The target is a DUF1033 domain-containing protein from Staphylococcaceae: MYKIVTIRTDYEGWWLFDGWKDNIIKEIECHDYDEMVKQYQNLLEKYQTKFTNEVIGKHNIHAFYNNCDLSYCEDCEEDLQIFYSILILNDNSIYTPLPN

The starting design is a 94-residue minibinder: FADDLVDHDEVQALIVEMVKHMTEEEIRKVLKALTDHDELDDLFADIRKVLGNPKAAKAADKIYEIVKAVGTKLALTPYKNGMRGLLLQGFKAR

Predicted structure:
Amino acid sequence: MYKIVTIRTDYEGWWLFDGWKDNIIKEIECHDYDEMVKQYQNLLEKYQTKFTNEVIGKHNIHAFYNNCDLSYCEDCEEDLQIFYSILILNDNSIYTPLPN
Amino acid sequence: FADDLVDHDEVQALIVEMVKHMTEEEIRKVLKALTDHDELDDLFADIRKVLGNPKAAKAADKIYEIVKAVGTKLALTPYKNGMRGLLLQGFKAR
Repeated sequence: MYKIVTIRTDYEGWWLFDGWKDNIIKEIECHDYDEMVKQYQNLLEKYQTKFTNEVIGKHNIHAFYNNCDLSYCEDCEEDLQIFYSILILNDNSIYTPLPN
Repeated sequence: FADDLVDHDEVQALIVEMVKHMTEEEIRKVLKALTDHDELDDLFADIRKVLGNPKAAKAADKIYEIVKAVGTKLALTPYKNGMRGLLLQGFKAR
């Protein structure tokens, strides 16, 4: 069982701090590997159209952002960049997709 | 790309270790330093001035060396964002 998960955070999503699942805004369930690959590529292409910036980090997780999409952090006295990160779970564990 | 990134697990573990040994006042001061500085050396100089606990200071030194080895061009922003995220979680836990 694969899930493709989108999280919305004020840091790049590959950090996966404790409680990160509270930041999930979208889940796509995929029953097999071929479905997962297709859905994952479709979602990445959609986000690449919607967002100006993309960075890739640990677990091959893609984090997308637009420069103007900010959230004020009172404790920091600073606007923080909002990231939308797309990751894959296989049986509830982080799955690192192959580059192909 | 992958060679320009340090082991995120190692950096995250060091940030967790640093935060464990910080007071709430120290957390607020480091959050301020993260806002005030865009340069690696200036940022970590301020972090080191703030930390009273030797375990926190040692963790900060290790983080600095790891991030410095990667360089400032691409890597600093994710490490600032990650550190801020963990510091803010440290507030909620207190």

On the target, the site includes an aromatic patch (Y11, W14, W15, F17) beside acidic E12, a strand running from V55 to K58, and an acidic stretch (D75, E77, E78) interspersed with C73, C76 and L80. All structures and outcomes here are computed rather than measured, with changes in binding reflecting how a structure prediction model rates each variant's interface.

## Variant 1: L34N/P78Y/Y79I

Binder P78 rests against target E12 and makes a backbone hydrogen bond to W15, which binder Y79 also touches. L34 has no stable target contact. The three replacements are predicted to be unfavorable, so the starting design remains the running best. The variant cannot be placed reliably on the target, leaving the cause open.

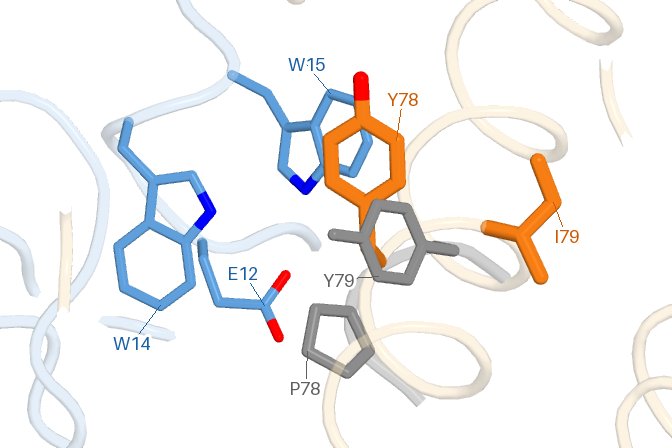
P78Y and Y79I near target E12, W14 and W15, with old side chains gray, new ones orange and target residues blue. Dashes in these pictures mark polar contacts in a single prediction; some don't hold up in repeat predictions, and the text doesn't count them.

## Variant 2: H8Q/R84K/F91R

Binder H8 touches target W14 and K58, and F91 touches target D75. Binder R84 lies against target C76 and L80 and forms a salt bridge with E78. For this variant, predicted affinity falls. No dependable binding arrangement emerges, and no single replacement can be blamed.

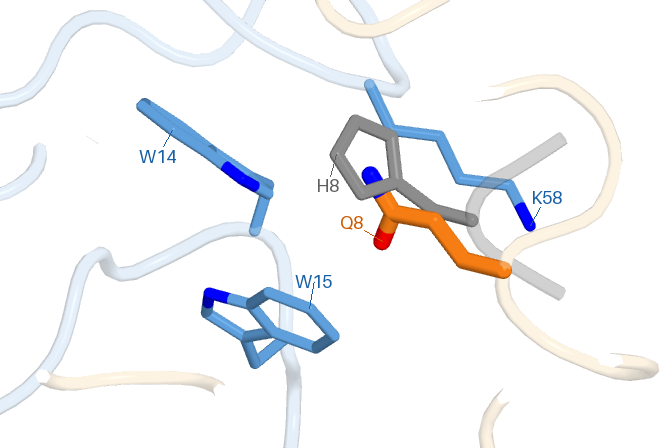
H8Q beside target W14, W15 and K58.

## Variant 3: F91L

F91, in binder helix 5, lies against target D75. With leucine there, modelled affinity increases, and this becomes the running best. L91 keeps the same partner, so the contacts do not explain the gain. A smaller side chain may simply fit better beside the aspartate.

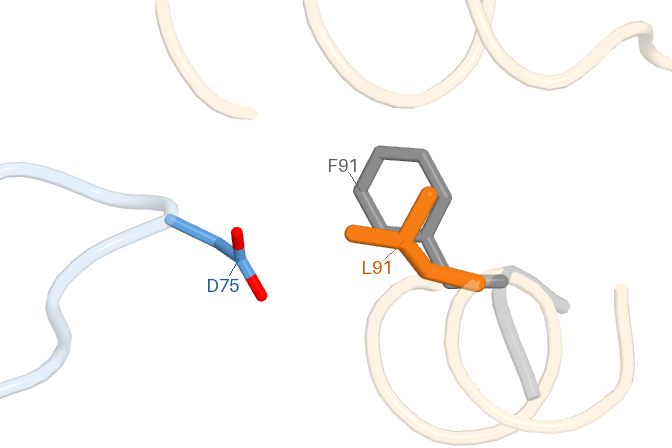
F91L beside target D75.

## Variant 4: T35R

T35, in binder helix 2, hydrogen-bonds to target E78 and the backbone of C76. The replacement is predicted to be strongly favorable and is carried forward. R35 gives up those bonds but lies along target E77 and E78, forming a salt bridge with E77. Binder K32 now pairs with E77 too. A long, positive side chain probably suits this acidic stretch better than a short, neutral one.

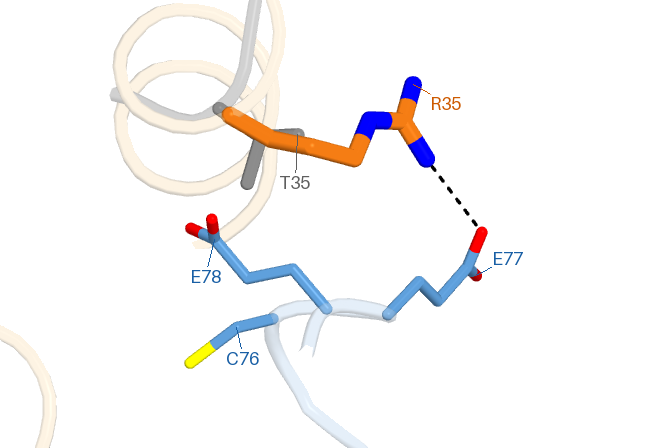
T35R with target C76, E77 and E78.

## Variant 5: H8P/P78S

In the running best, H8 contacts target W14 and W15, and the backbone of P78 hydrogen-bonds to target W15. Computed affinity rises, and both replacements are kept.

P8 touches both tryptophans and target K58, while S78 only grazes the target. Nearby, binder L5 and V11 settle against target W14 and W15 respectively, and binder D7 gains a salt bridge to target K58. Proline may shape the start of helix 1 to position these neighbors, though its effect cannot be separated from the serine's.

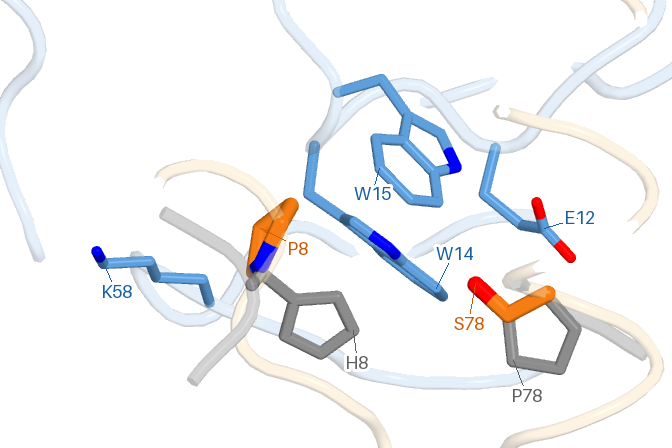
H8P and P78S with target E12, W14, W15 and K58.

## Variant 6: A2E/L5F/N81R

Binder A2 has no lasting contact, L5 rests on target W14, and N81 touches target Y11 and hydrogen-bonds to E12. Expected affinity drops sharply relative to the running best. R81 forms a salt bridge with target E12 and reaches F83, but F5 only brushes the target, and binder L74 loses target V55. The lost nonpolar packing may outweigh the new charge pair.

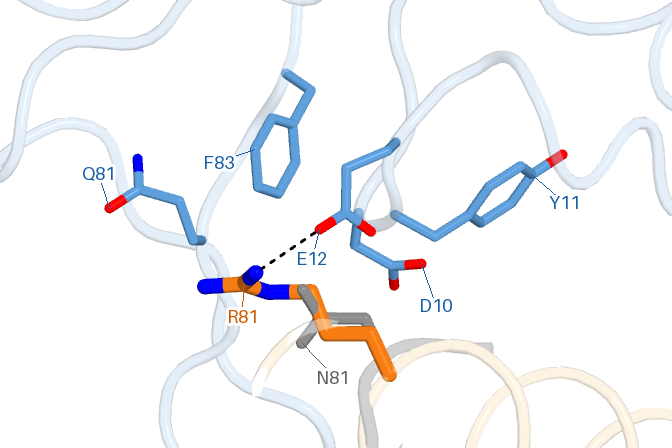
N81R among target D10, Y11, E12, Q81 and F83.

## Variant 7: A2G/D7L/R84K

Binder D7 pairs with target K58, and R84 with target E78 while lying on C76 and L80. A2 has no steady partner. This combination is predicted to be strongly unfavorable. L7 loses its contact, and K84 retains the salt bridge without the packing. Either loss could contribute.

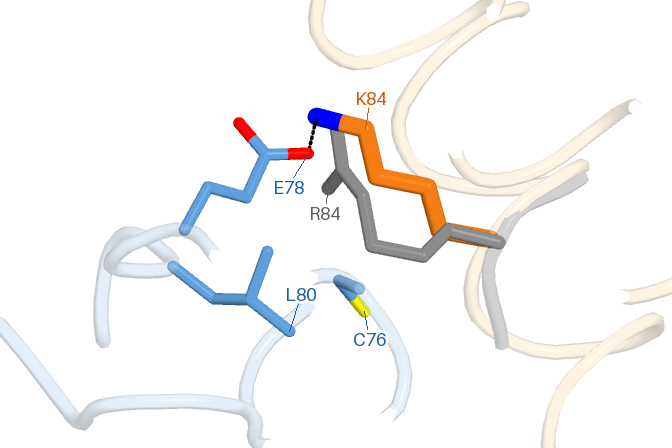
R84K with target C76, E78 and L80.

## Variant 8: D7Y/P8W

Binder D7 and P8 both meet target K58, and P8 also touches W14 and W15. With two aromatic replacements, modelled affinity falls. W8 keeps the proline's partners, but Y7 has no stable contact, and binder L5 and V11 leave the target tryptophans. New contacts elsewhere apparently do not make up for these losses.

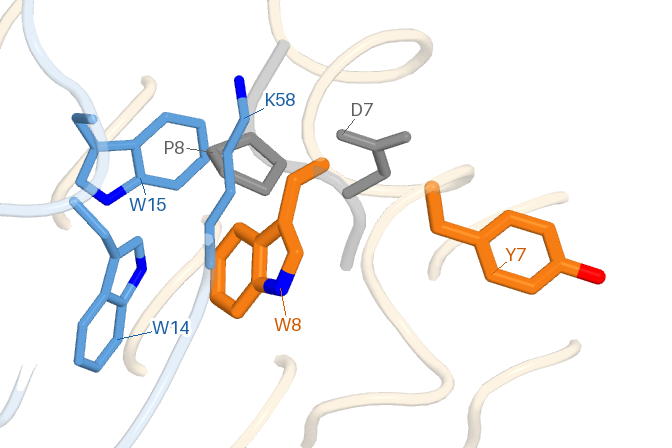
D7Y and P8W near target W14, W15 and K58.

## Variant 9: D7N

Binder D7, the salt-bridge partner of target K58, becomes a neutral residue of similar size. Predicted affinity decreases. N7 makes no lasting contact, and binder P8 and V11 slip off the target tryptophans. This single replacement suggests that the negative charge helps hold the whole segment in place.

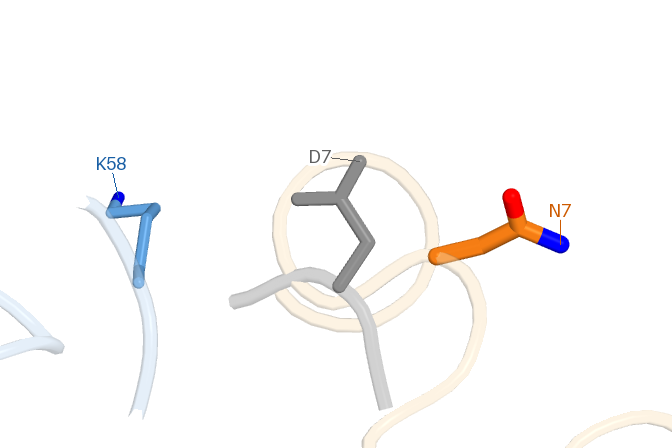
D7N near target K58.

## Variant 10: R84H

Binder R84 combines packing against target C76 and L80 with a salt bridge to E78. Histidine is computed to be strongly unfavorable. H84 keeps the packing partners but offers E78 only a hydrogen bond. Histidine is shorter and mostly uncharged, so arginine's reach and charge probably matter here.

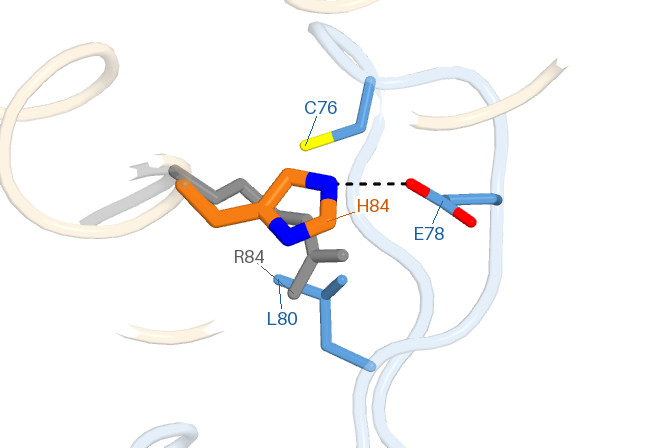
R84H with target C76, E78 and L80.

## Variant 11: L5M

L5, in the binder's opening loop, sits against target W14. For the methionine variant, expected affinity falls. M5 still touches W14, and binder S78 gains a hydrogen bond to it, but binder L31 and L74 lose target D75 and V55 respectively. Leucine's shape may seat the binder better.

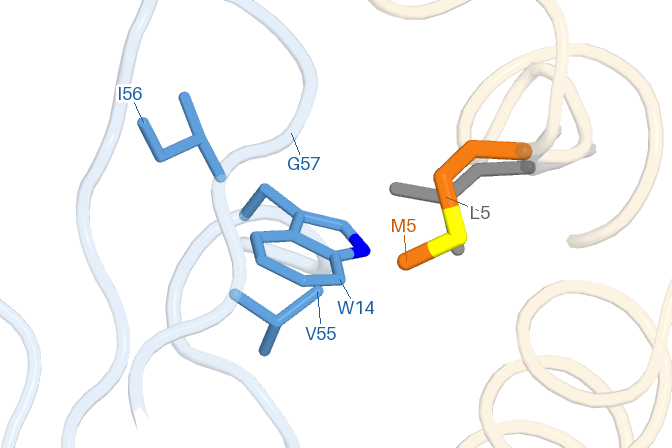
L5M near target W14, V55, I56 and G57.

## Variant 12: N81F/R84N

Binder N81 engages target Y11 and E12, while R84 engages target C76, E78 and L80. Predicted affinity is far below that of the running best. The model finds no reliable placement. Removing the arginine is a plausible cause, given R84H, but phenylalanine also cannot supply the asparagine's hydrogen bond.

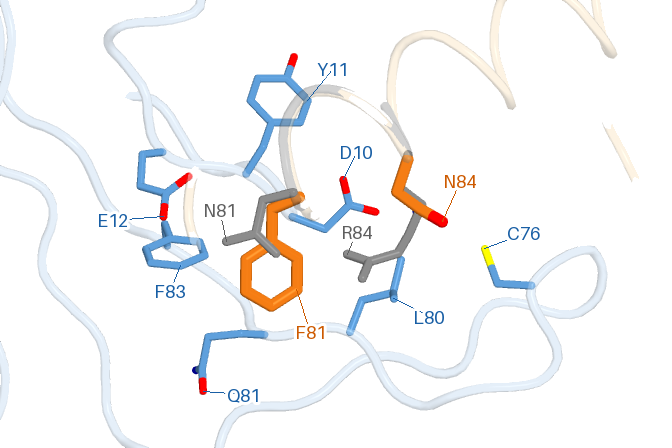
N81F and R84N, laid onto the earlier design's pose, near target Y11, E12, C76, L80 and F83.

## Variant 13: V6I/L34A

Binder V6 only skims target W15, as L34 does target E78. The pair of replacements is predicted to be strongly unfavorable. The bound arrangement is uncertain, and such faint contacts do not explain the drop. One possibility is that these residues support the binder's own fold.

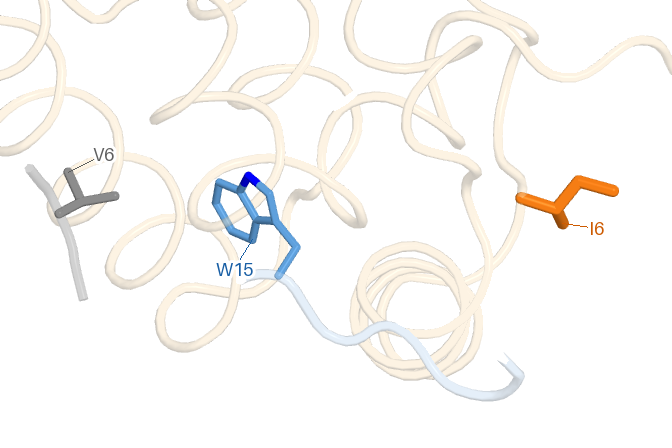
V6I, laid onto the earlier design's pose, beside target W15.

## Variant 14: F1L/V11L/R84Q

Binder F1 grazes target I56, V11 rests on target W15, and R84 spans target C76, E78 and L80. Computed affinity falls steeply. L1 and L11 keep their predecessors' contacts, but Q84 is left with just a hydrogen bond to E78. Binder Q12 also loses its bond to the target W15 backbone. The missing arginine is again a likely contributor.

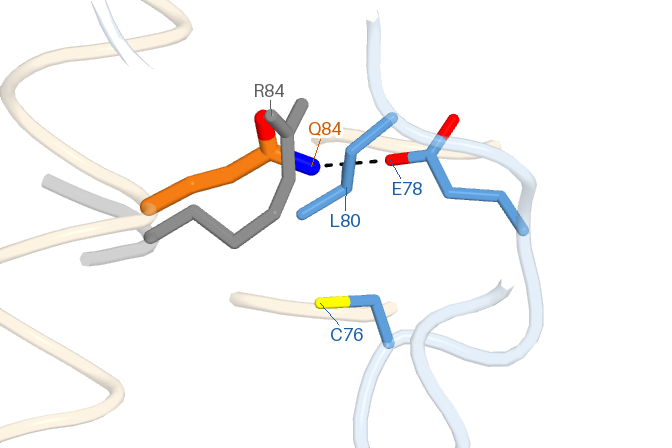
R84Q with target C76, E78 and L80.

## Variant 15: F1G/Y79M/G85Y

Binder F1, Y79 and G85 make only glancing contact with target I56, W15 and F17 respectively. Modelled affinity increases, and all three replacements join the running best. G1 and M79 remain peripheral, whereas Y85 packs against target Y11 and F17. Filling space beside these rings is a plausible source of the gain, although no variant tests it alone.

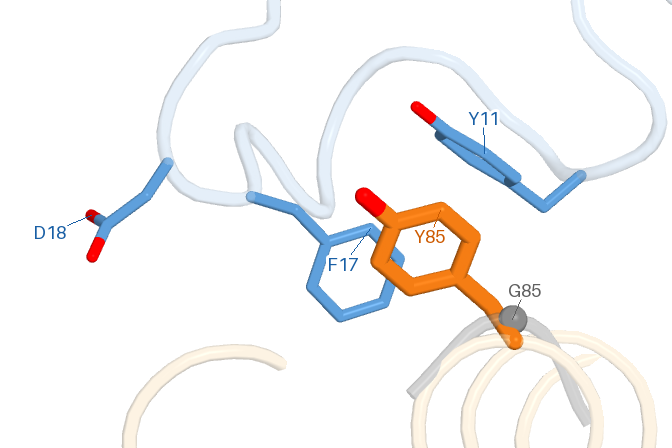
G85Y with target Y11, F17 and D18.

## Variant 16: S78N

Binder S78 lightly brushes target E12, W14 and W15. The replacement has essentially no predicted effect, so serine stays. N78 packs against these residues and hydrogen-bonds to E12. The added contacts may merely repay the cost of removing water from polar groups.

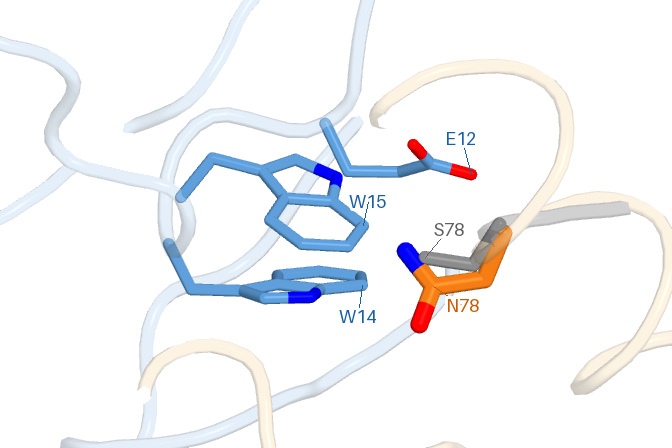
S78N with target E12, W14 and W15.

## Variant 17: L34Y/R84L/Y85K

Binder L34 skims target E78, R84 holds target C76, E78 and L80, and Y85 lies on target Y11 and F17. Predicted affinity falls far below that of the running best. Y34 stays marginal, and K85 keeps the aromatic partners while adding a salt bridge to target D10. However, L84 retains only target C76, and binder Q12 loses target W15. The new charge pair seemingly cannot offset these losses.

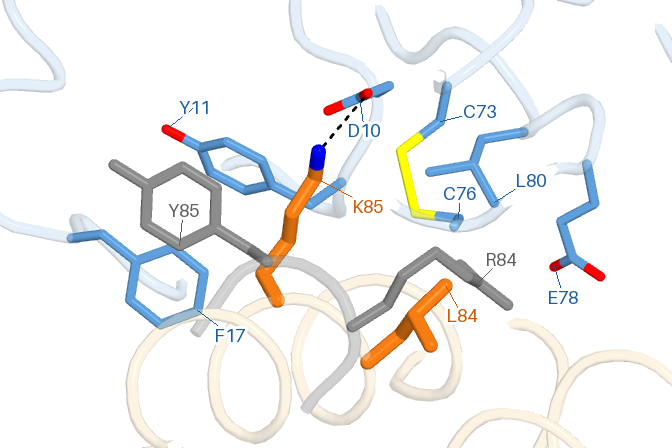
R84L and Y85K near target D10, Y11, F17, C76, E78 and L80.

## What the predictions favor

The best design overall is variant 15, which carries F1G/H8P/T35R/P78S/Y79M/G85Y/F91L. Its interface is modelled with confidence, and it ranks far above the start: GADDLVDPDEVQALIVEMVKHMTEEEIRKVLKALRDHDELDDLFADIRKVLGNPKAAKAADKIYEIVKAVGTKLALTSMKNGMRYLLLQGLKAR

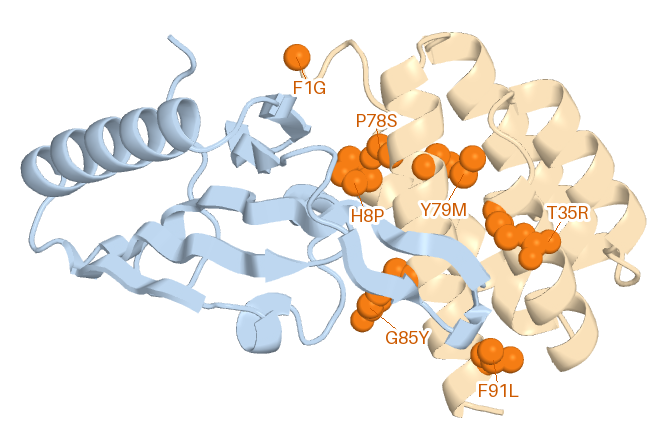
The final complex, with the target pale blue, the binder pale orange and side chains that differ from the start as orange spheres.

Against the target's acidic stretch, the predictions favor long, positive side chains. Binder R35 pairs with target E77 and binder R84 with target E78, and single replacements support both arginines. Binder R28 and K32 add further salt bridges, while leucine is preferred to phenylalanine at position 91. Opposite target K58 the preferred charge reverses, with aspartates at binder positions 7 and 9.

Over the target's aromatic patch, the favored design provides close packing from L5, P8, V11, Y85 and L86, with hydrogen bonds from Q12 and N81. The evidence for P8 and Y85 comes only from combined replacements.

The predictions argue most strongly against replacing binder R84, since every variant that does so ranks lower, even those with lysine. They also disfavor removing the charge of D7 or exchanging L5 for methionine. Changes at binder L34 or N81 deserve caution, though they appear only in combinations. Extra contacts alone, as at binder position 78, do not guarantee higher predicted affinity.